The target is a bacteriophage protein from Mycobacteroides abscessus.

Target sequence: MRIAVLSRLAGEVAISEVPVPTELAKGERHSNTAPQYVLDGAQFWYHTRDPKKGFVWKTTTNPNELIYWCIDDVARGLAWRWTQQAATYKTMPPAMAQRTLWAPYWQLLMNALDTKWGAITGRNIRGLL

Starting nanobody, numbered sequentially along its chain: EVQLVESGGGLVQPGGSLRLSCTASGMTFKKAEMGWYRQAPGNQRELAATIVDEDSRYYADSVKGRFTISRDKNTVYLQMNSLKPEDTAVYYCHLFFFDSGNYALEYWGQGTQVTVSS

Predicted structure:
């Protein structure tokens, strides 16, 4: 439901166009192409890309935090595809599109699901860009 | 690891020309934007010119018609003609690549000085 809402808001970009996080069985080799999570009792592990460190592991015992990480990865991908559909995309360098289209779209998508997620996204944008 | 190597800066008289080059190593070129930003003393870094491909070139208004950006695979060139004292700055090579489903990746060179003496 949450991902379907994001897809509709993001100019109806198909979810198949972005890497959706998948479950990795405990002990299996991880991928460096898409996010993956491991459910290990009450401990949740998440393997995803960090903008400076490459793929990293992080962990939580809060299922809502894992859900947030998964949704945030999808939202960033959807926001970029949505950016590429904008009429003004071709009129500017891609780096400018990141700052002026992608970042606002990313925050808009997260805020539509949870205003706390929107606020966190605003802070992350300031630290990233 | 991606590395950017700039060359071609120097001292030139007003009206002169310089050609900058920048070569990226450590990645295969697909959909990447490459270009040049510049920073004069006391000012913020600003876009000068950038290129995605032959049909997608972008110039700051202040350099349009005088600068020409071009690209051959992983090397970008900036031909700077009719140089003015206000073009004096450190010119930084910039590489922008959006990795699928994740964060944008951008890289900067160490910079090359261009000085146009009045």
């Amino acid at each position: 439901m949450r991902i379907a809402v994001l897809s509709r808001l993001a100019g109806e970009v198909a979810i198949s166009e972005v890497p959706v996080p998948t479950e990795l069985a405990k002990g299996e080799r991880h991928s460096n192409t898409a996010p993956q999570y491991v459910l290990d009792g009450a401990q949740f592990w998440y393997h995803t890309r960090d903008p400076k460190k490459g793929f990293v592991w992080k962990t939580t015992t809060n299922p809502n935090e894992l859900i947030y990480w998964c949704i945030d990865d999808v939202a960033r991908g959807l926001a970029w595809r949505w950016t590429q559909q904008a009429a003004t995309y071709k009129t500017m360098p891609p780096a400018m599109a990141q700052r002026t289209l992608w970042a606002p779209y990313w925050q808009l998508l997260m805020n539509a699901l949870d205003t706390k997620w929107g606020a966190i996204t605003g802070r992350n944008i300031r630290g990233l860009l | 690891e991606v590395q950017l190597v700039e060359s071609g800066g120097g001292l030139v008289q007003p009206g002169g020309s310089l050609r900058l080059s920048c070569t990226a190593s450590g990645m295969t070129f697909k959909k990447a934007e490459m270009g040049w930003y510049r920073q004069a003393p006391g000012n913020q870094r600003e876009l000068a010119a950038t290129i995605v491909d032959e049909d997608s070139r972008y110039y700051a208004d202040s350099v349009k018609g005088r600068f020409t950006i071009s690209r051959d695979k992983n090397t970008v060139y900036l031909q700077m003609n009719s140089l003015k004292p206000e073009d004096t700055a450190v010119y930084y090579c910039h590489l922008f690549f959006f990795d699928s489903g994740n964060y944008a990746l951008e890289y900067w060179g160490q910079g090359t000085q261009v000085t146009v003496s009045s």

All structures and binding outcomes described here were computed, not measured.

## Round 1: Y58F and F97Y

The binder's Tyr58, in CDR2, lay against target Met92 and Pro93 and hydrogen-bonded to the Met92 backbone, while Phe97, in CDR3, had no lasting contact. With both swaps, the binder's predicted hold tightened, and this became the working design. Phe58 gave up the hydrogen bond but added target Thr91, and Tyr97 stayed off the target. A nonpolar ring may suit this stretch, though neither swap can be credited alone.

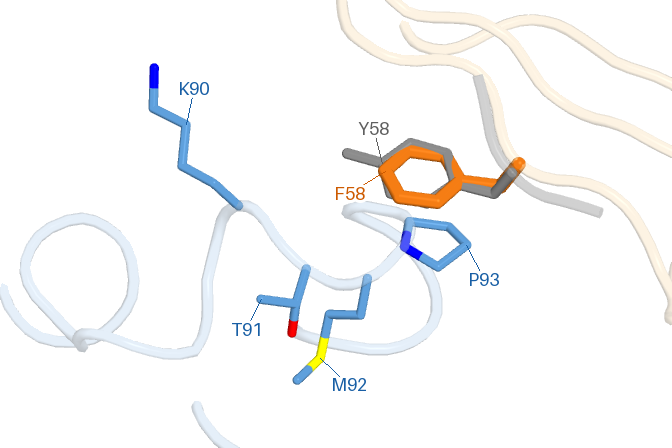
Y58F beside target Thr91, Met92 and Pro93, with the old side chain gray, the new one orange and target residues blue. The close-ups each come from a single predicted structure, whose polar contacts are dashed; the text goes by what most predictions agree on, which may be fewer bonds.

## Round 2: A104T

Ala104, in the binder's CDR3, only grazed target Gln98. In terms of predicted binding, A104T was a step backward and was dropped. The variant could not be placed reliably on the target. Threonine's branched, polar side chain may have fitted poorly here.

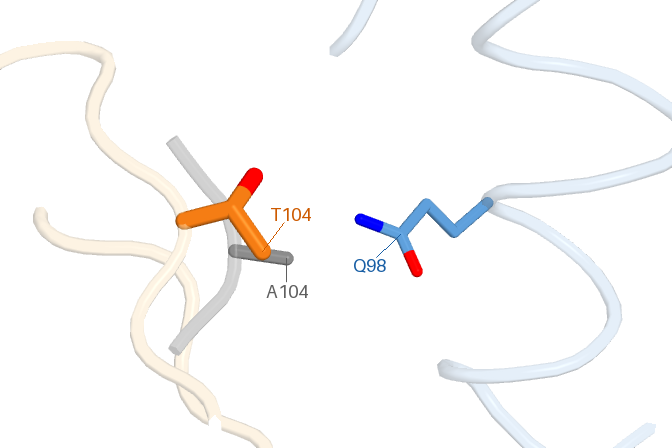
A104T beside target Gln98.

## Round 3: F96M and Y103R

In the binder's CDR3, Phe96 rested against target Trp80, Pro94, Ala95 and Gln98. Its loop-mate Tyr103 contacted target Arg49, Pro51, Arg76 and Leu128, hydrogen-bonding to Arg76. The computed verdict was sharply reduced binding, and both swaps were discarded. No dependable complex emerged. Two aromatic rings had gone and a positive charge had arrived near target arginines, any of which could have been responsible.

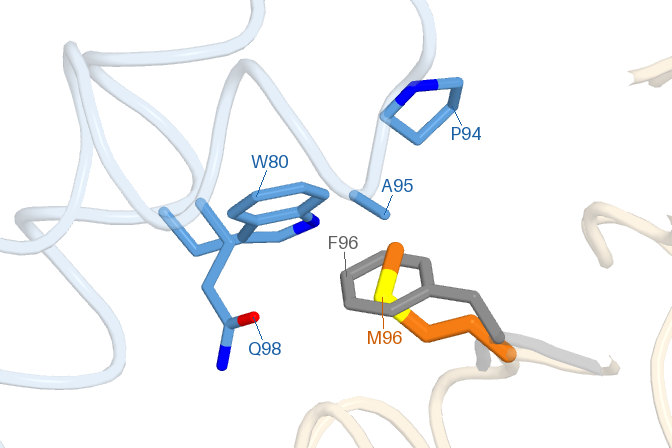
F96M laid onto the earlier design's pose, with target Trp80, Pro94, Ala95 and Gln98.

## Round 4: F58Y and F96M

The binder's Phe58 covered target Thr91 to Pro93, and Phe96 met target Trp80, Pro94, Ala95 and Gln98. Binding-wise, the variant was predicted to be badly impaired and was set aside. Its position on the target was uncertain. Tyr58 had been tolerated in the starting design, so suspicion fell on F96M, shared with round 3.

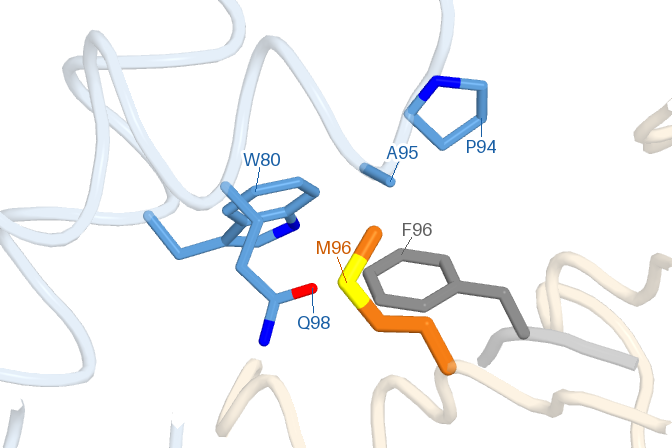
F96M beside target Trp80, Pro94, Ala95 and Gln98.

## Round 5: S56R

Ser56, in the binder's CDR2, made no consistent contact. With S56R, the binder was expected to bind more avidly, and the swap joined the working design. Arg56 brushed target Tyr89. Its longer side chain probably reached surface that serine could not, although so light a touch explains little.

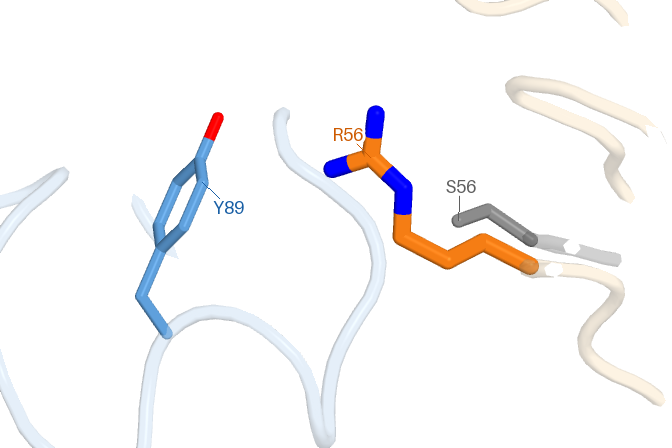
S56R beside target Tyr89.

## Round 6: F96L

The binder's Phe96 sat against target Pro94, Ala95 and Gln98. With F96L, the modelled hold loosened greatly, so phenylalanine stayed. No trustworthy binding arrangement was found. Leucine is also hydrophobic, so this result and the methionine variants suggest that the start of this target helix needs a broad, flat ring.

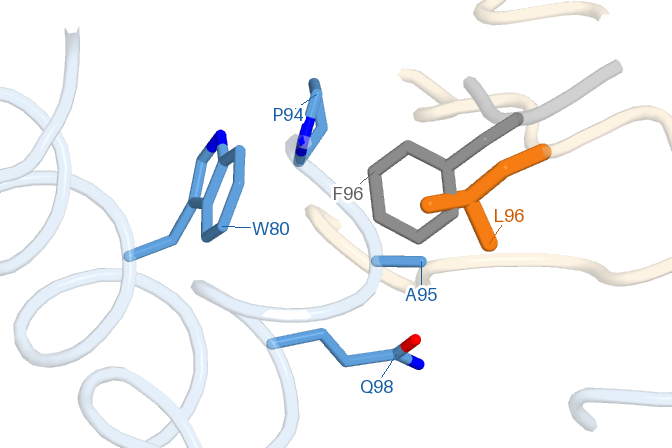
F96L beside target Trp80, Pro94, Ala95 and Gln98.

## Round 7: E33A

Glu33, in the binder's CDR1, touched target Pro94 and hydrogen-bonded to the Ala95 backbone. In predicted binding, E33A was a large step backward and was not kept. The variant had no well-defined placement. Backbone NH groups at the start of a helix lack partners within it, and glutamate likely supplied one, which alanine's side chain cannot do.

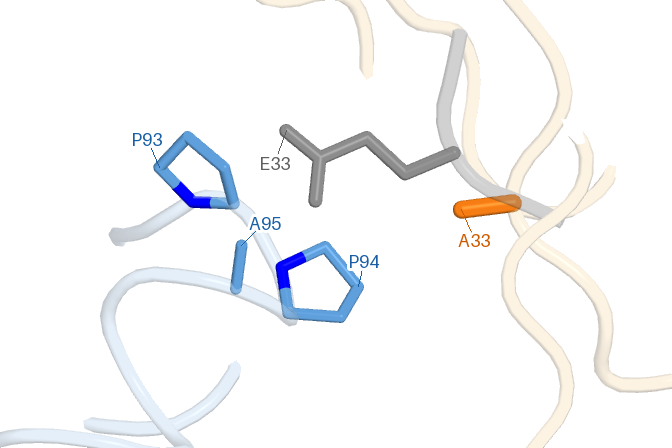
E33A beside target Pro93, Pro94 and Ala95.

## Round 8: E33A and V52T

Target Pro94 was contacted by both the binder's Val52, in CDR2, and Glu33, which also bonded to the target's Ala95 backbone. The predicted verdict was reduced binding, and the working design stood.

Both new residues still met Pro94, but the Ala95 bond was gone and binder Phe58 left target Thr91. Binder Ala104 gained a backbone hydrogen bond to target Gln98 and contact with target Trp102, while binder Glu106 formed a salt bridge with target Arg99. These adjustments may explain why V52T softened the loss seen with E33A alone.

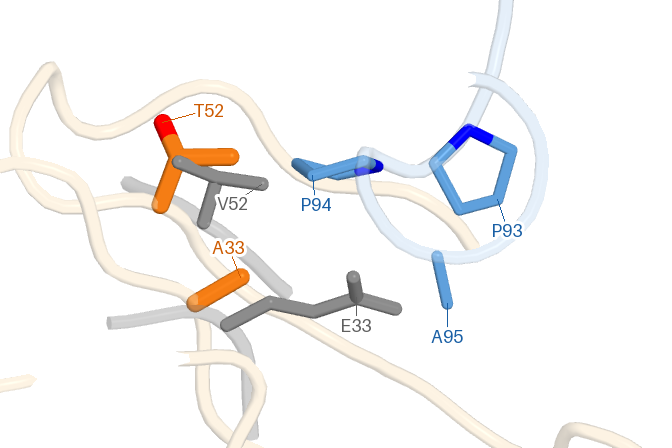
E33A and V52T beside target Pro93, Pro94 and Ala95.

## Round 9: A104P and L105T

In the binder's CDR3, Ala104 skimmed target Gln98 and Leu105 had no regular partner. Binding-wise, the variant was computed to be improved, and both swaps were carried forward.

Pro104 nestled against target Gln98, Trp102 and Leu128, Thr105 lightly touched target Arg49, and binder Phe98 gained contact with target Gln98. Unlike the threonine tried at 104, proline offers a nonpolar ring and stiffens the loop. That may have helped, but its effect was not separated from L105T.

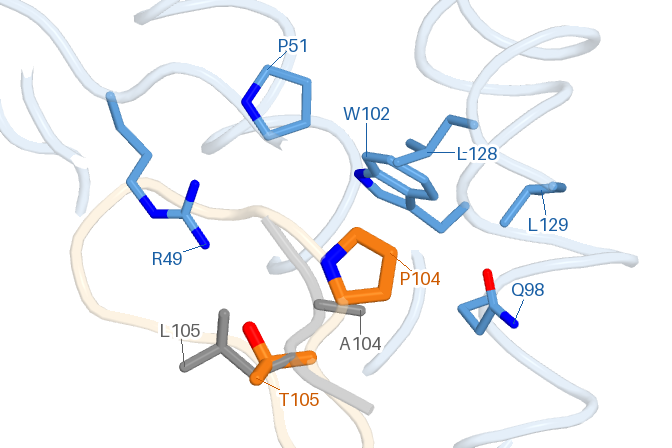
A104P and L105T with target Arg49, Gln98, Trp102 and Leu128.

## Round 10: Y103G

The binder's Tyr103 lay among target Arg49, Pro51, Arg76 and Leu128, with a hydrogen bond to Arg76. With Y103G, the binder was expected to bind far less avidly, so tyrosine remained. The model no longer settled on a credible complex. Glycine removed both ring and hydroxyl and probably loosened the loop. Together with round 3, this suggested that tyrosine anchors CDR3.

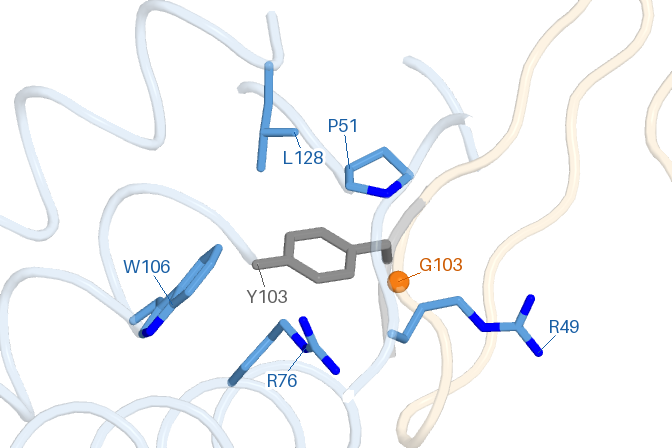
Y103G with target Arg49, Pro51, Arg76 and Leu128.

## Round 11: S100T

Ser100, in the binder's CDR3, made glancing contact with target Asn32, Thr33 and Phe55. With S100T, the predicted hold was essentially unchanged, and serine was retained. Thr100 just reached target Thr33. At the edge of the interface, an extra methyl group apparently mattered little.

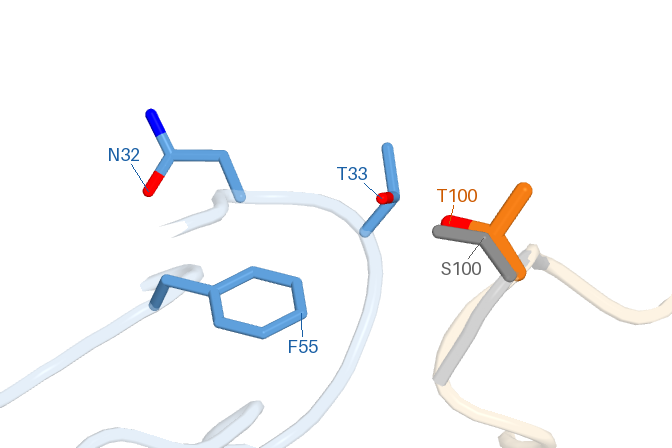
S100T beside target Asn32, Thr33 and Phe55.

## Round 12: E33F and F58L

The binder's Glu33 met target Pro93 and Pro94 and bonded to the Ala95 backbone, while Phe58 lined target Thr91 to Pro93. In terms of modelled binding, the pair fell far behind the working design and was dropped. No reliable placement resulted. Phenylalanine cannot replace glutamate's hydrogen bond and leucine offers less flat surface than a ring, so either swap could have hurt.

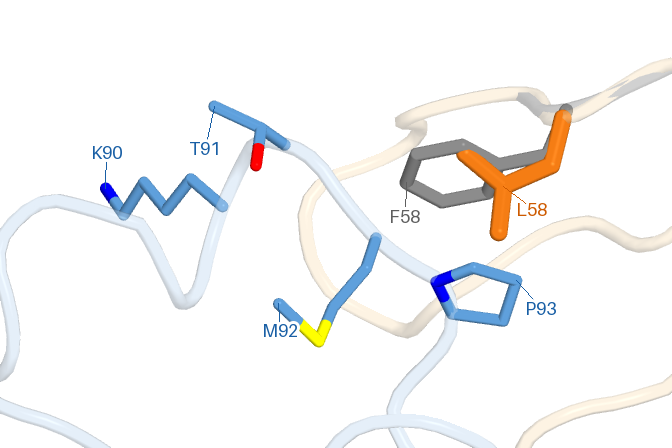
F58L laid onto the earlier design's pose, with target Thr91, Met92 and Pro93.

## Round 13: G101S

Gly101, in the binder's CDR3, hydrogen-bonded through its backbone to target Arg76. The computed verdict on G101S was improved binding, and it entered the working design. Ser101 preserved that bond and added contact with target Arg49. A small side chain plausibly filled spare room while restraining the loop.

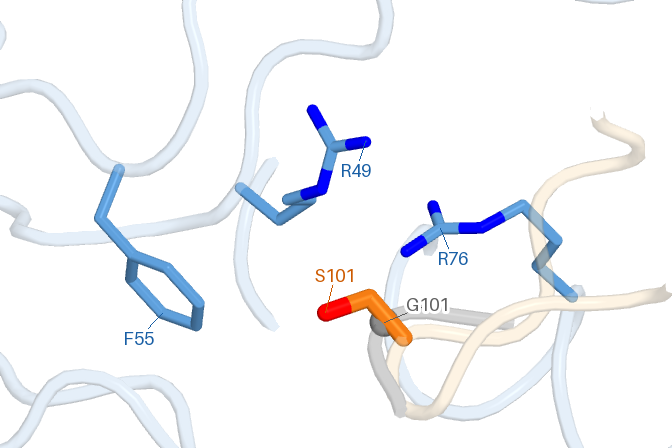
G101S beside target Arg49, Phe55 and Arg76.

## Round 14: A32H and S101G

Ala32, in the binder's CDR1, had no stable contact, whereas Ser101 touched target Arg49 and made a backbone bond to target Arg76. Binding-wise, the variant was predicted to be impaired, and neither swap was kept.

His32 found no partner, and Gly101 retained only the Arg76 bond. Binder Glu33 also lost contact with target Pro94, as did binder Arg56 with target Tyr89, including a hydrogen bond to its backbone. Undoing round 13 probably contributed, though His32 may have too.

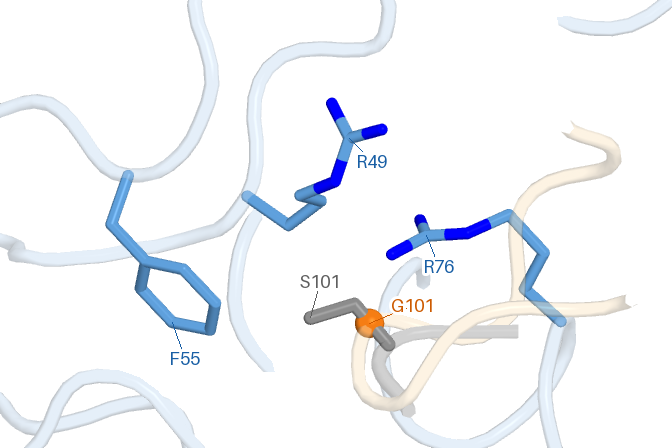
S101G beside target Arg49, Phe55 and Arg76.

## Round 15: F58S and D99W

The binder's Phe58 leaned on target Thr91 to Pro93, and Asp99, in CDR3, formed a salt bridge with target Arg49. With these swaps, the binder was expected to bind much less avidly, and the working design stayed. The complex could not be modelled with confidence. Losing the ring at 58 or adding bulk at 99 could each explain this.

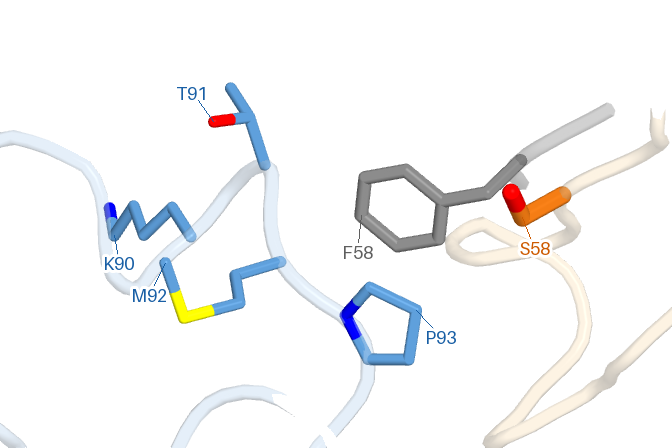
F58S beside target Thr91, Met92 and Pro93.

## Round 16: F98W and D99A

In the binder's CDR3, Phe98 sat against target Trp80, Gln98 and Trp102, and Asp99 paired with target Arg49. With both swaps, the predicted hold loosened, and they were discarded.

Trp98 kept the target tryptophans but lost Gln98, and Ala99 had no lasting contact. Binder Arg56 left target Tyr89, and binder Ser101 lost its bond to target Arg76. New contacts with target Pro19, Trp80 and Pro93 did not compensate. The larger ring may have shifted the binder, but D99A could share the blame.

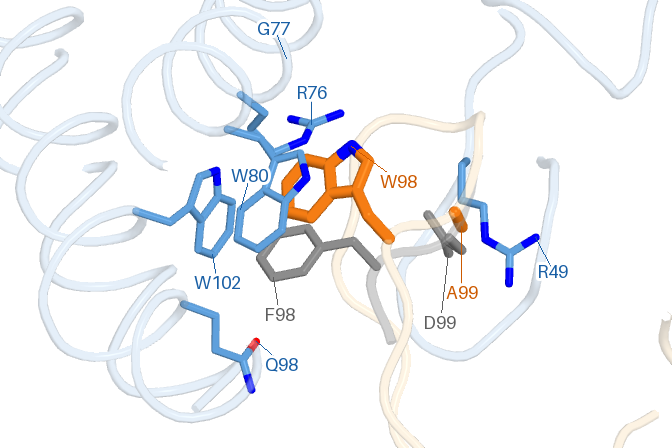
F98W and D99A with target Arg49, Trp80, Gln98 and Trp102.

## Round 17: F98Y

The binder's Phe98 was lodged against target Trp80, Gln98 and Trp102. In predicted binding, F98Y was a large step backward, so phenylalanine remained. Tyr98 held only Trp80, and binder Arg56 lost its contact with target Tyr89 and its bonds to the Tyr89 and Met92 backbones. This largely nonpolar site seemingly could not take an added hydroxyl without displacing the binder.

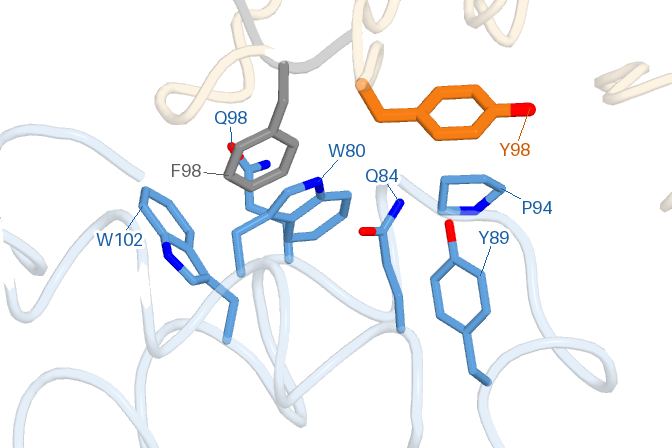
F98Y with target Trp80, Tyr89, Gln98 and Trp102.

## Round 18: D99N

The binder's Asp99 made a salt bridge with target Arg49. The computed verdict on D99N was about unchanged binding, and aspartate stayed. Asn99 still lay against Arg49 without the charge pairing. The salt bridge thus seemed dispensable when a similarly sized polar residue took over, making charge loss alone an unlikely explanation for rounds 15 and 16.

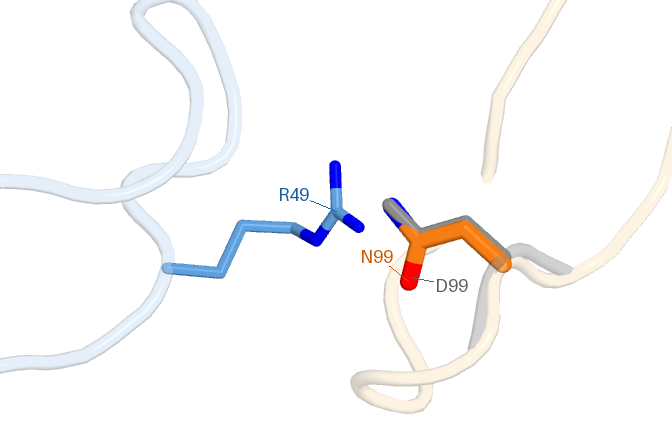
D99N beside target Arg49.

## What the target wants

The best design came from round 13 and carried S56R, Y58F, F97Y, G101S, A104P and L105T. It was predicted to bind far better than the starting nanobody, with a confidently modelled interface.

Final sequence: EVQLVESGGGLVQPGGSLRLSCTASGMTFKKAEMGWYRQAPGNQRELAATIVDEDRRFYADSVKGRFTISRDKNTVYLQMNSLKPEDTAVYYCHLFYFDSSNYPTEYWGQGTQVTVSS

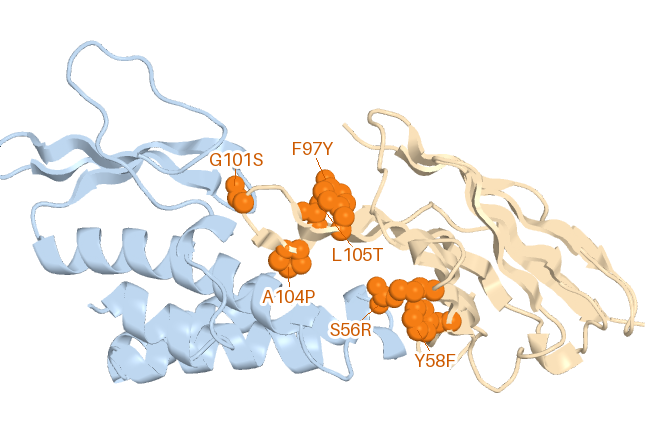
The whole final complex, with the target pale blue, the binder pale orange and side chains that differ from the start as orange spheres.

Along target Tyr89 to Ala95, the predictions favor binder Glu33 for bonding to the Ala95 backbone and Arg56 for reaching the Tyr89 and Met92 backbones. An aromatic ring at binder position 58 appears to suit Thr91 to Pro93, with binder Thr50 and Val52 covering target Pro93 and Pro94.

Against the target's Pro94, Ala95, Gln98, Trp80 and Trp102, they favor phenylalanine at binder positions 96 and 98. Proline at 104, tested only alongside Thr105, adds contact with target Trp102.

Around target Arg49 and Arg76, they favor binder Tyr103 and Ser101, with binder Asn102 also making a backbone bond to Arg76. Binder position 99 accepts aspartate or asparagine, and 100 accepts serine or threonine.

The predictions argue against removing the binder's Glu33 or Tyr103 side chains, using aliphatic residues at 96, enlarging or hydroxylating the ring at 98, and placing threonine at 104.